Client: My target is a bacterial HTH LytTR-type domain-containing protein, and my binder is a 94-residue minibinder.

Target: MEYIESISDPRIFFRINRQMLINRNAVITIQPYFNRKVILELKVNSEEKAIVSRLKVSLFKEWLERK

Starting binder: SNASKRLEATIPPVKSLEELADRVLAIIEEARKLGVKAVIDIRKKKPGEPGIEISAGNLLDVIEALGKKVPGLLDRVVVIFPKDEYYRIEIAPQ

Modelled complex:
């Protein structure tokens, strides 16, 4: 039996909502936001708030834990 | 405030991903020399306009390739905004 799986480079960016992809290394803090969302503090002030959509929160936290 | 402490640039449609990489790198290096944040808008191609179409995936590939060539560069790309008519990239000053 041979298993062939495409090895993709680990992505440093995660799409936290429809409008933003965030570099994992830019996240300073993660705080609760209304409607079970999460808001991020980034190492640069962005023009838009970095809000993780409710459906993405679990995936985002798991993604941050991977190396 | 009207006092800008950032480098703003717009890249029109390019002929290749290599051209895109070269233009992005040049802006990032200029911002580093100035010690300021950079905001780069990469305009999406309109129908009939010369140039290549660039997807979010193509852009990420370019950024990752640049990161392999220039130590520390990948960590400076903080946020990508896939807007309707352009991709906006926000670049940390260091």
């Amino acid at each position: 039996m041979e298993y062939i799986e495409s090895i993709s480079d680990p992505r440093i960016f995660f799409r936290i909502n429809r409008q933003m992809l965030i570099n994992r290394n830019a996240v300073i803090t993660i705080q609760p936001y209304f409607n079970r969302k999460v808001i991020l503090e980034l190492k640069v002030n962005s023009e838009e708030k970095a809000i993780v959509s409710r459906l993405k929160v679990s995936l985002f936290k798991e993604w941050l834990e991977r190396k | 405030s009207n006092a800008s402490k950032r480098l703003e640039a717009t890249i029109p449609p390019v002929k290749s991903l290599e051209e895109l990489a070269d233009r992005v790198l040049a802006i990032i290096e200029e911002a580093r020399k100035l010690g300021v944040k950079a905001v780069i808008d990469i305009r999406k191609k309109k129908p009939g306009e010369p140039g290549i179409e660039i997807s979010a995936g193509n852009l990420l590939d370019v950024i990752e390739a640049l990161g392999k060539k220039v130590p520390g560069l990948l960590d400076r790309v903080v946020v990508i905004f896939p807007k309707d008519e352009y991709y906006r990239i926000e670049i940390a000053p260091q």

Where do they meet?

Consultant: Binder strand 3 pairs with the target strand carrying L21 and N23, between target F13 on one side and the stretch from L42 to E48 on the other. All structures and binding effects here are computed, not measured. Each variant is compared with the template, the best design so far.

Client: Binder K37 hydrogen-bonds to target N45's backbone, and P82 packs on target Q19 and L21. Do K37R and P82M leave binding intact?

Consultant: Yes, and they improve predicted binding, so this becomes the template. R37 packs on target V44. M82 keeps proline's contacts and adds a backbone hydrogen bond to target Q19, which binder K83 now also hydrogen-bonds to. Methionine has the backbone NH that proline lacks, which may help, though this variant cannot separate the swaps.

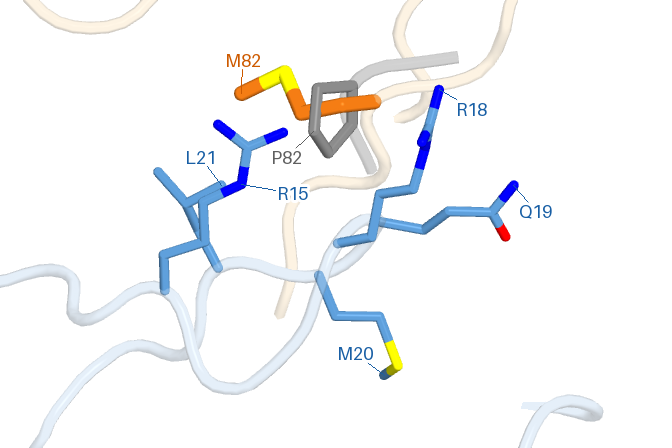
P82M beside target Q19 and L21, with the old side chain gray, the new one orange and target residues blue. Here and below, any dashes link polar atoms that lie close in one sampled model; only those that persist from model to model count as bonds in the text.

Client: Binder V78 pairs backbones with target N23 and packs on A26, K43 and V44. Binder K83 contacts target Q19 and salt-bridges E48. What do V78K and K83S do to affinity?

Consultant: They greatly reduce predicted affinity, leaving no reliable bound arrangement. Lysine may fit valine's snug space poorly, and serine cannot form the salt bridge.

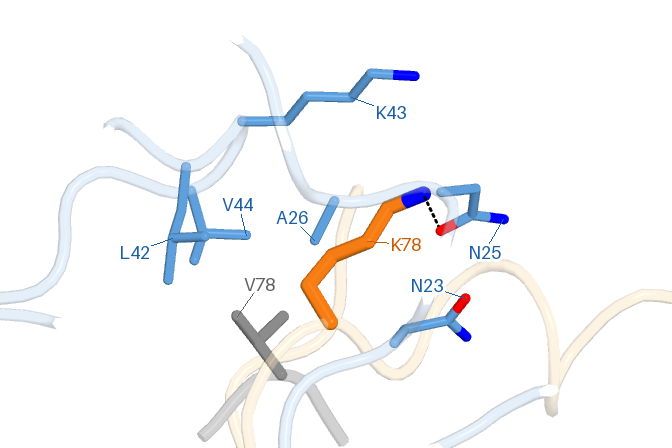
V78K near target N23, A26 and V44.

Client: With those same contacts at stake, does the binder attach better after V78L and K83P?

Consultant: No, it is predicted to attach far less well, with no trustworthy placement. Leucine is hydrophobic but longer than valine, while proline removes a charge and constrains the backbone. Either could be responsible.

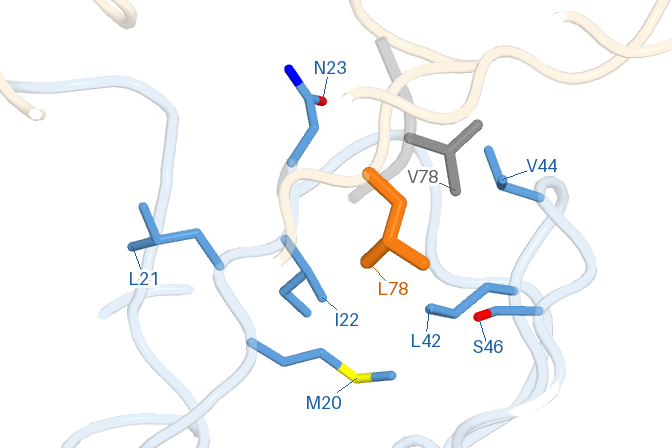
V78L near target N23, L42 and V44.

Client: Binder R6 salt-bridges target E47, and A92 grazes target V44. After R6Q and A92L, does binding go down?

Consultant: Yes, predicted binding goes down. L92 packs on target K43 and V44, but Q6 makes no lasting contact, and binder V79 loses target I22. The added packing perhaps cannot repay the lost charge pair.

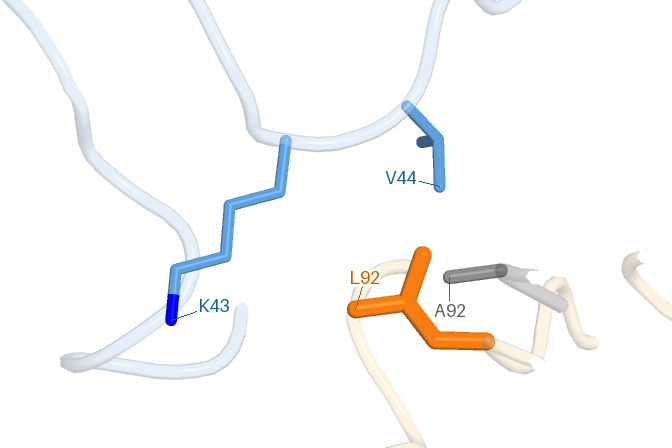
A92L beside target K43 and V44.

Client: Binder V77 packs on target F13, and its backbone hydrogen-bonds to N23. Which way does V77H move binding?

Consultant: Sharply downward, in the prediction. H77 instead contacts target N25, A26 and K43, while binder V78 leaves target A26 and V44 for F13. The polar ring seems to push the strand out of register.

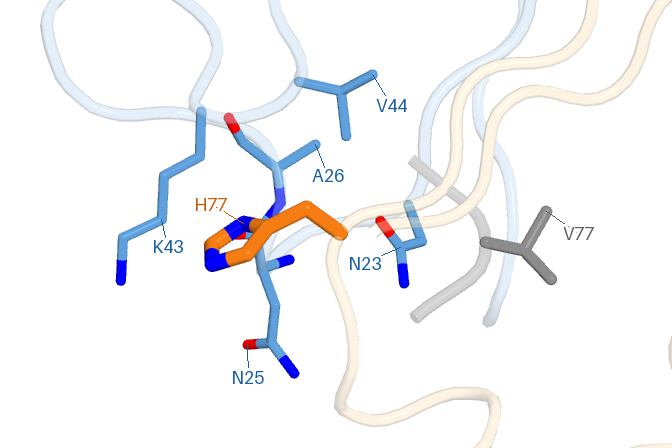
V77H near target N25, A26 and K43, with the old binder overlaid on the new pose.

Client: Binder K68 has no stable target contact, while M82 sits against target Q19 and L21. Is binding better after K68F and M82Y, or not?

Consultant: Not better: it is predicted to be much worse. Y82 keeps the backbone bond but trades packing on target Q19 for R15, and F68 stays off the target. These contacts don't explain so large a drop.

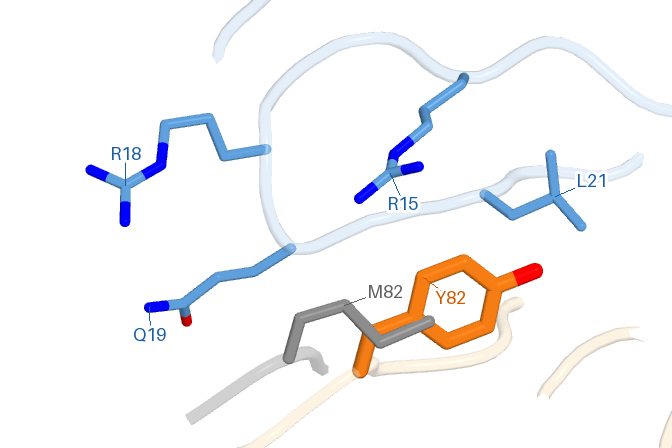
M82Y among target R15, Q19 and L21.

Client: Binder I80 packs on target F13 and pairs backbones with L21. Does I80K leave binding intact?

Consultant: No, it severely impairs predicted binding, and no dependable complex emerges. Burying a charge against this hydrophobic patch is probably costly.

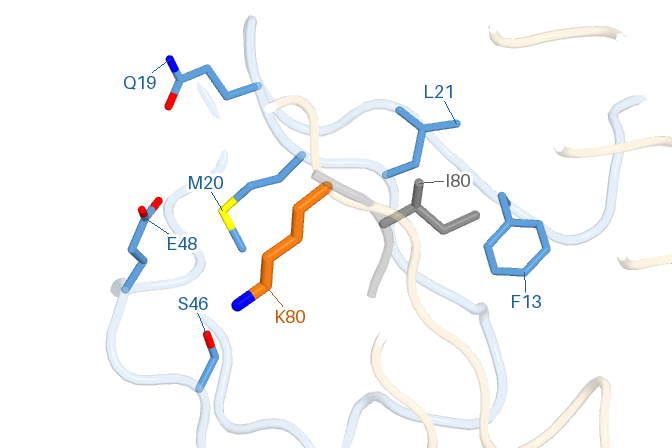
I80K near target F13 and L21, overlaid on the template's pose.

Client: Binder K45, in a loop, makes no lasting target contact. What does K45P do to affinity?

Consultant: It raises predicted affinity, so the template now includes it. P45 stays off the target, but binder I80 gains target L21 and M82 gains R15, while binder L60 loses L21. Proline may stiffen the loop and help position the binding strand.

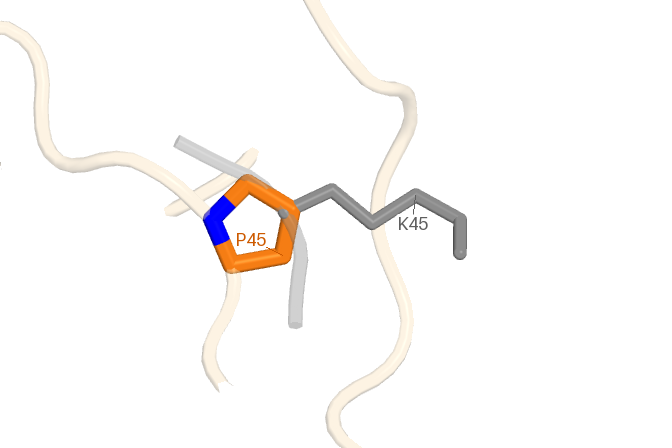
K45P, with no target residue close enough to show.

Client: Binder F81 packs on target M20 and E48. Does the binder attach better after F81Q?

Consultant: No, it is expected to attach less well. Q81 keeps both contacts and hydrogen-bonds to target S46, but binder D75, V78 and V79 lose target N25, L42 and I22, respectively. The phenyl ring probably helps seat the whole strand.

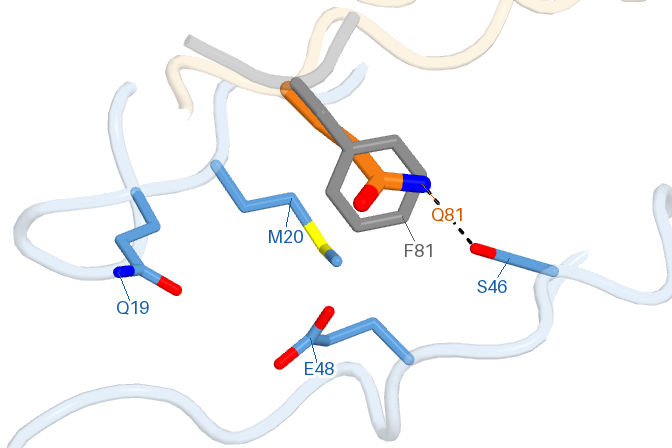
F81Q beside target M20, S46 and E48.

Client: Alongside that F81 packing, binder E90 hydrogen-bonds to target S46. After F81W and E90F, does binding go down?

Consultant: Yes, predicted binding falls steeply. W81 adds packing on target S46, and F90 packs on V44, but E90's hydrogen bond goes, as do binder R6's salt bridge and hydrogen bonds from R37 and D75. The bulkier rings may crowd this polar edge.

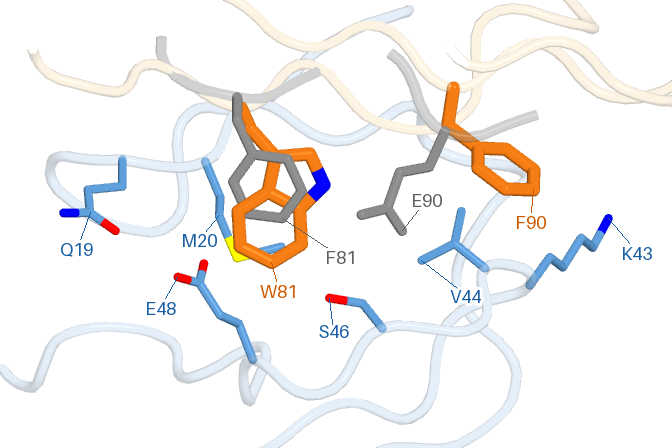
F81W and E90F near target M20, V44, S46 and E48.

Client: Binder L74 packs on target I12, and its backbone hydrogen-bonds to N23. Which way does L74F move binding?

Consultant: Strongly downward, as modelled. F74 keeps both contacts and adds target F13, so the contacts don't account for the loss.

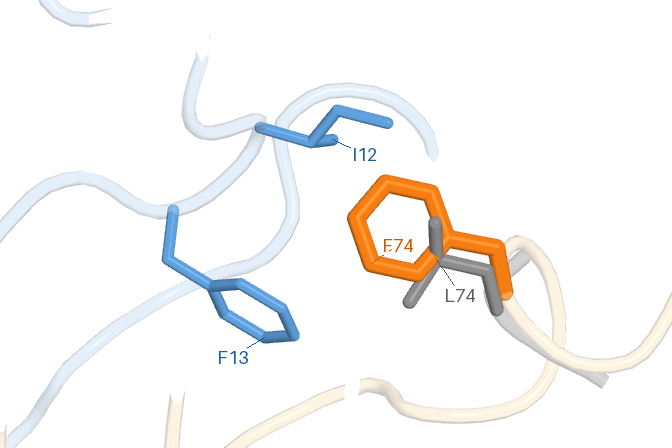
L74F beside target I12 and F13.

Client: Binder S4 has no persistent target contact. Is binding better after S4N, or not?

Consultant: It's predicted to be worse. N4 also stays off the target, and binder I80 loses target L21, with no evident link between the two.

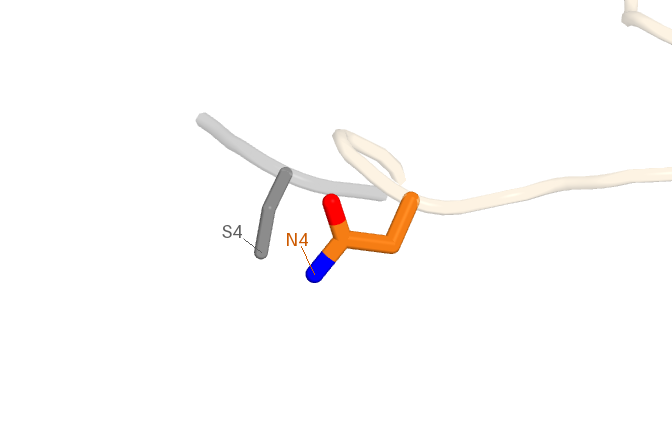
S4N, with no target residue within drawing range.

Client: Binder I80 packs on target F13 and L21, and F81 on M20 and E48. Do I80G and F81L leave binding intact?

Consultant: No, predicted binding suffers badly, with no credible docked position. Glycine removes a hydrophobic side chain and favors strands poorly, while leucine lacks the flat ring. Both may contribute.

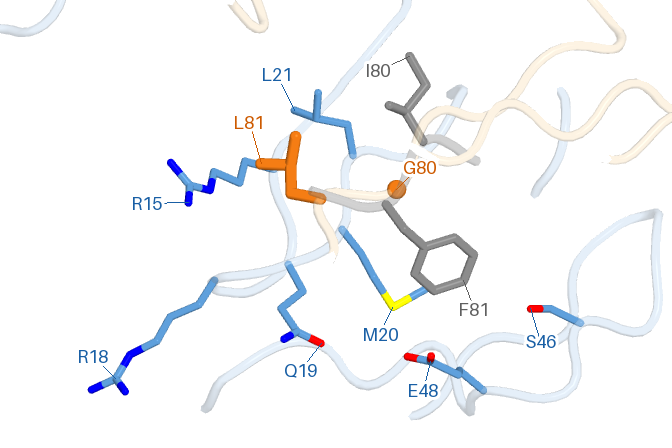
I80G and F81L near target M20, L21 and E48, overlaid on the template's pose.

Client: Binder V78 now nestles among target A26, L42, K43 and V44. What does V78I do to affinity?

Consultant: It reduces predicted affinity. I78 keeps the backbone pairing with target N23 but loses L42, and binder L60 replaces I80 in packing on target L21. Even one extra carbon seems too much here.

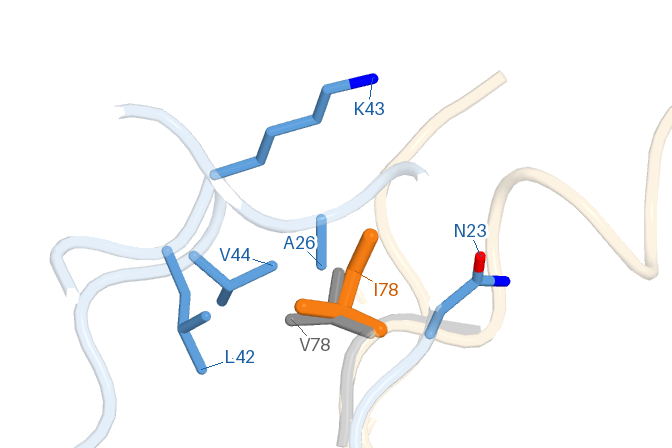
V78I among target A26, L42, K43 and V44.

Client: Binder E64 makes no stable target contact, and F81 rests on target M20 and E48. Does the binder attach better after E64K and F81Q?

Consultant: No, it is predicted to attach far less well. K64 stays off the target. Q81 hydrogen-bonds to target S46 but loses E48, and the losses seen with F81Q alone recur. The steeper drop suggests that the charge reversal adds harm.

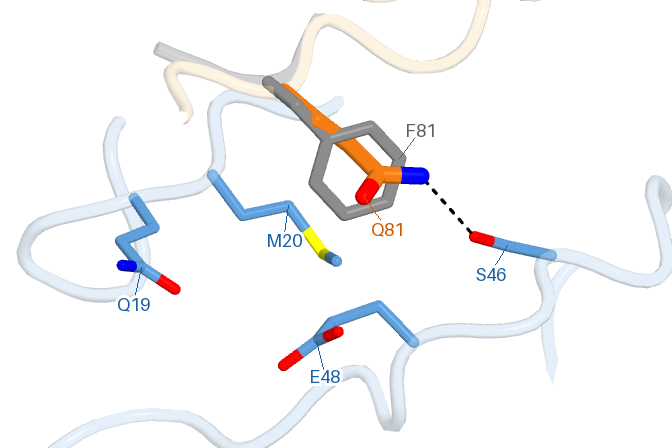
F81Q near target M20, S46 and E48.

Client: Binder M82 packs on target R15, Q19 and L21 and pairs backbones with Q19. After M82P, does binding go down?

Consultant: Yes, predicted binding goes down. P82 loses the backbone bond and target R15, binder K83 loses target Q19, and I80 loses its L21 packing. This lone reversal supports methionine's contribution, probably through strand pairing and side-chain reach.

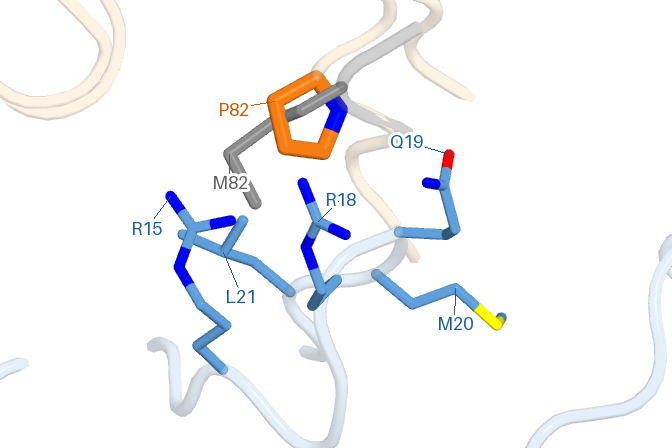
M82P beside target R15, Q19 and L21.

Client: Binder L60, in helix 2, packs on target F13. Which way does L60W move binding?

Consultant: Far downward in the prediction, with no convincing bound structure. Tryptophan is probably too large for the cluster around target F13.

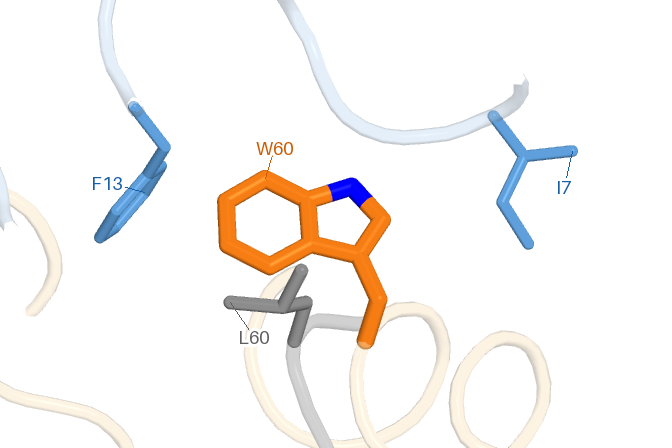
L60W near target I7 and F13.

Client: Which design is best overall?

Consultant: The template carrying K37R, K45P and P82M. It is predicted to bind far better than the start, with a confidently modelled interface.

Final binder: SNASKRLEATIPPVKSLEELADRVLAIIEEARKLGVRAVIDIRKPKPGEPGIEISAGNLLDVIEALGKKVPGLLDRVVVIFMKDEYYRIEIAPQ

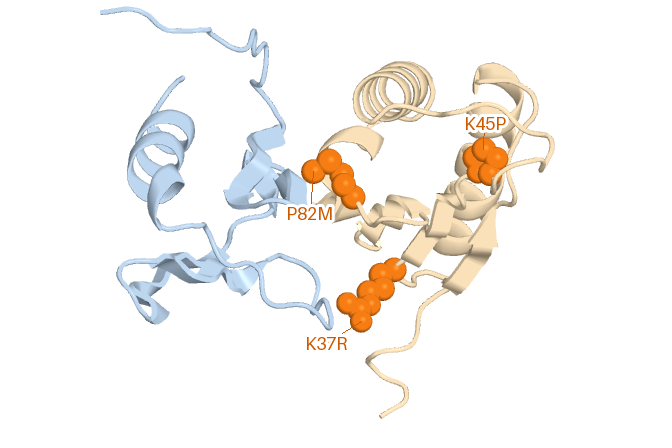
The final complex, with the target pale blue, the binder pale orange and the changed side chains as orange spheres.

Client: What does this target want from a binder?

Consultant: The predictions favor a strand whose backbone pairs with target Q19, L21 and N23. They favor aliphatic side chains around target I12 and F13, at binder L60, L74, V77 and I80, with a small valine at 78, phenylalanine at 81 against target M20, and methionine at 82. Away from the interface, they favor proline at binder 45.

At the rim, the best model pairs binder R6 and K83 with target E47 and E48, and hydrogen-bonds binder R37, D75 and E90 to target N45, N25 and S46, though no single swap tests these.

The predictions argue against charged or polar replacements in the hydrophobic patches, larger side chains at binder 60, 74 or 78, and proline at 82, where the strand needs a backbone hydrogen bond.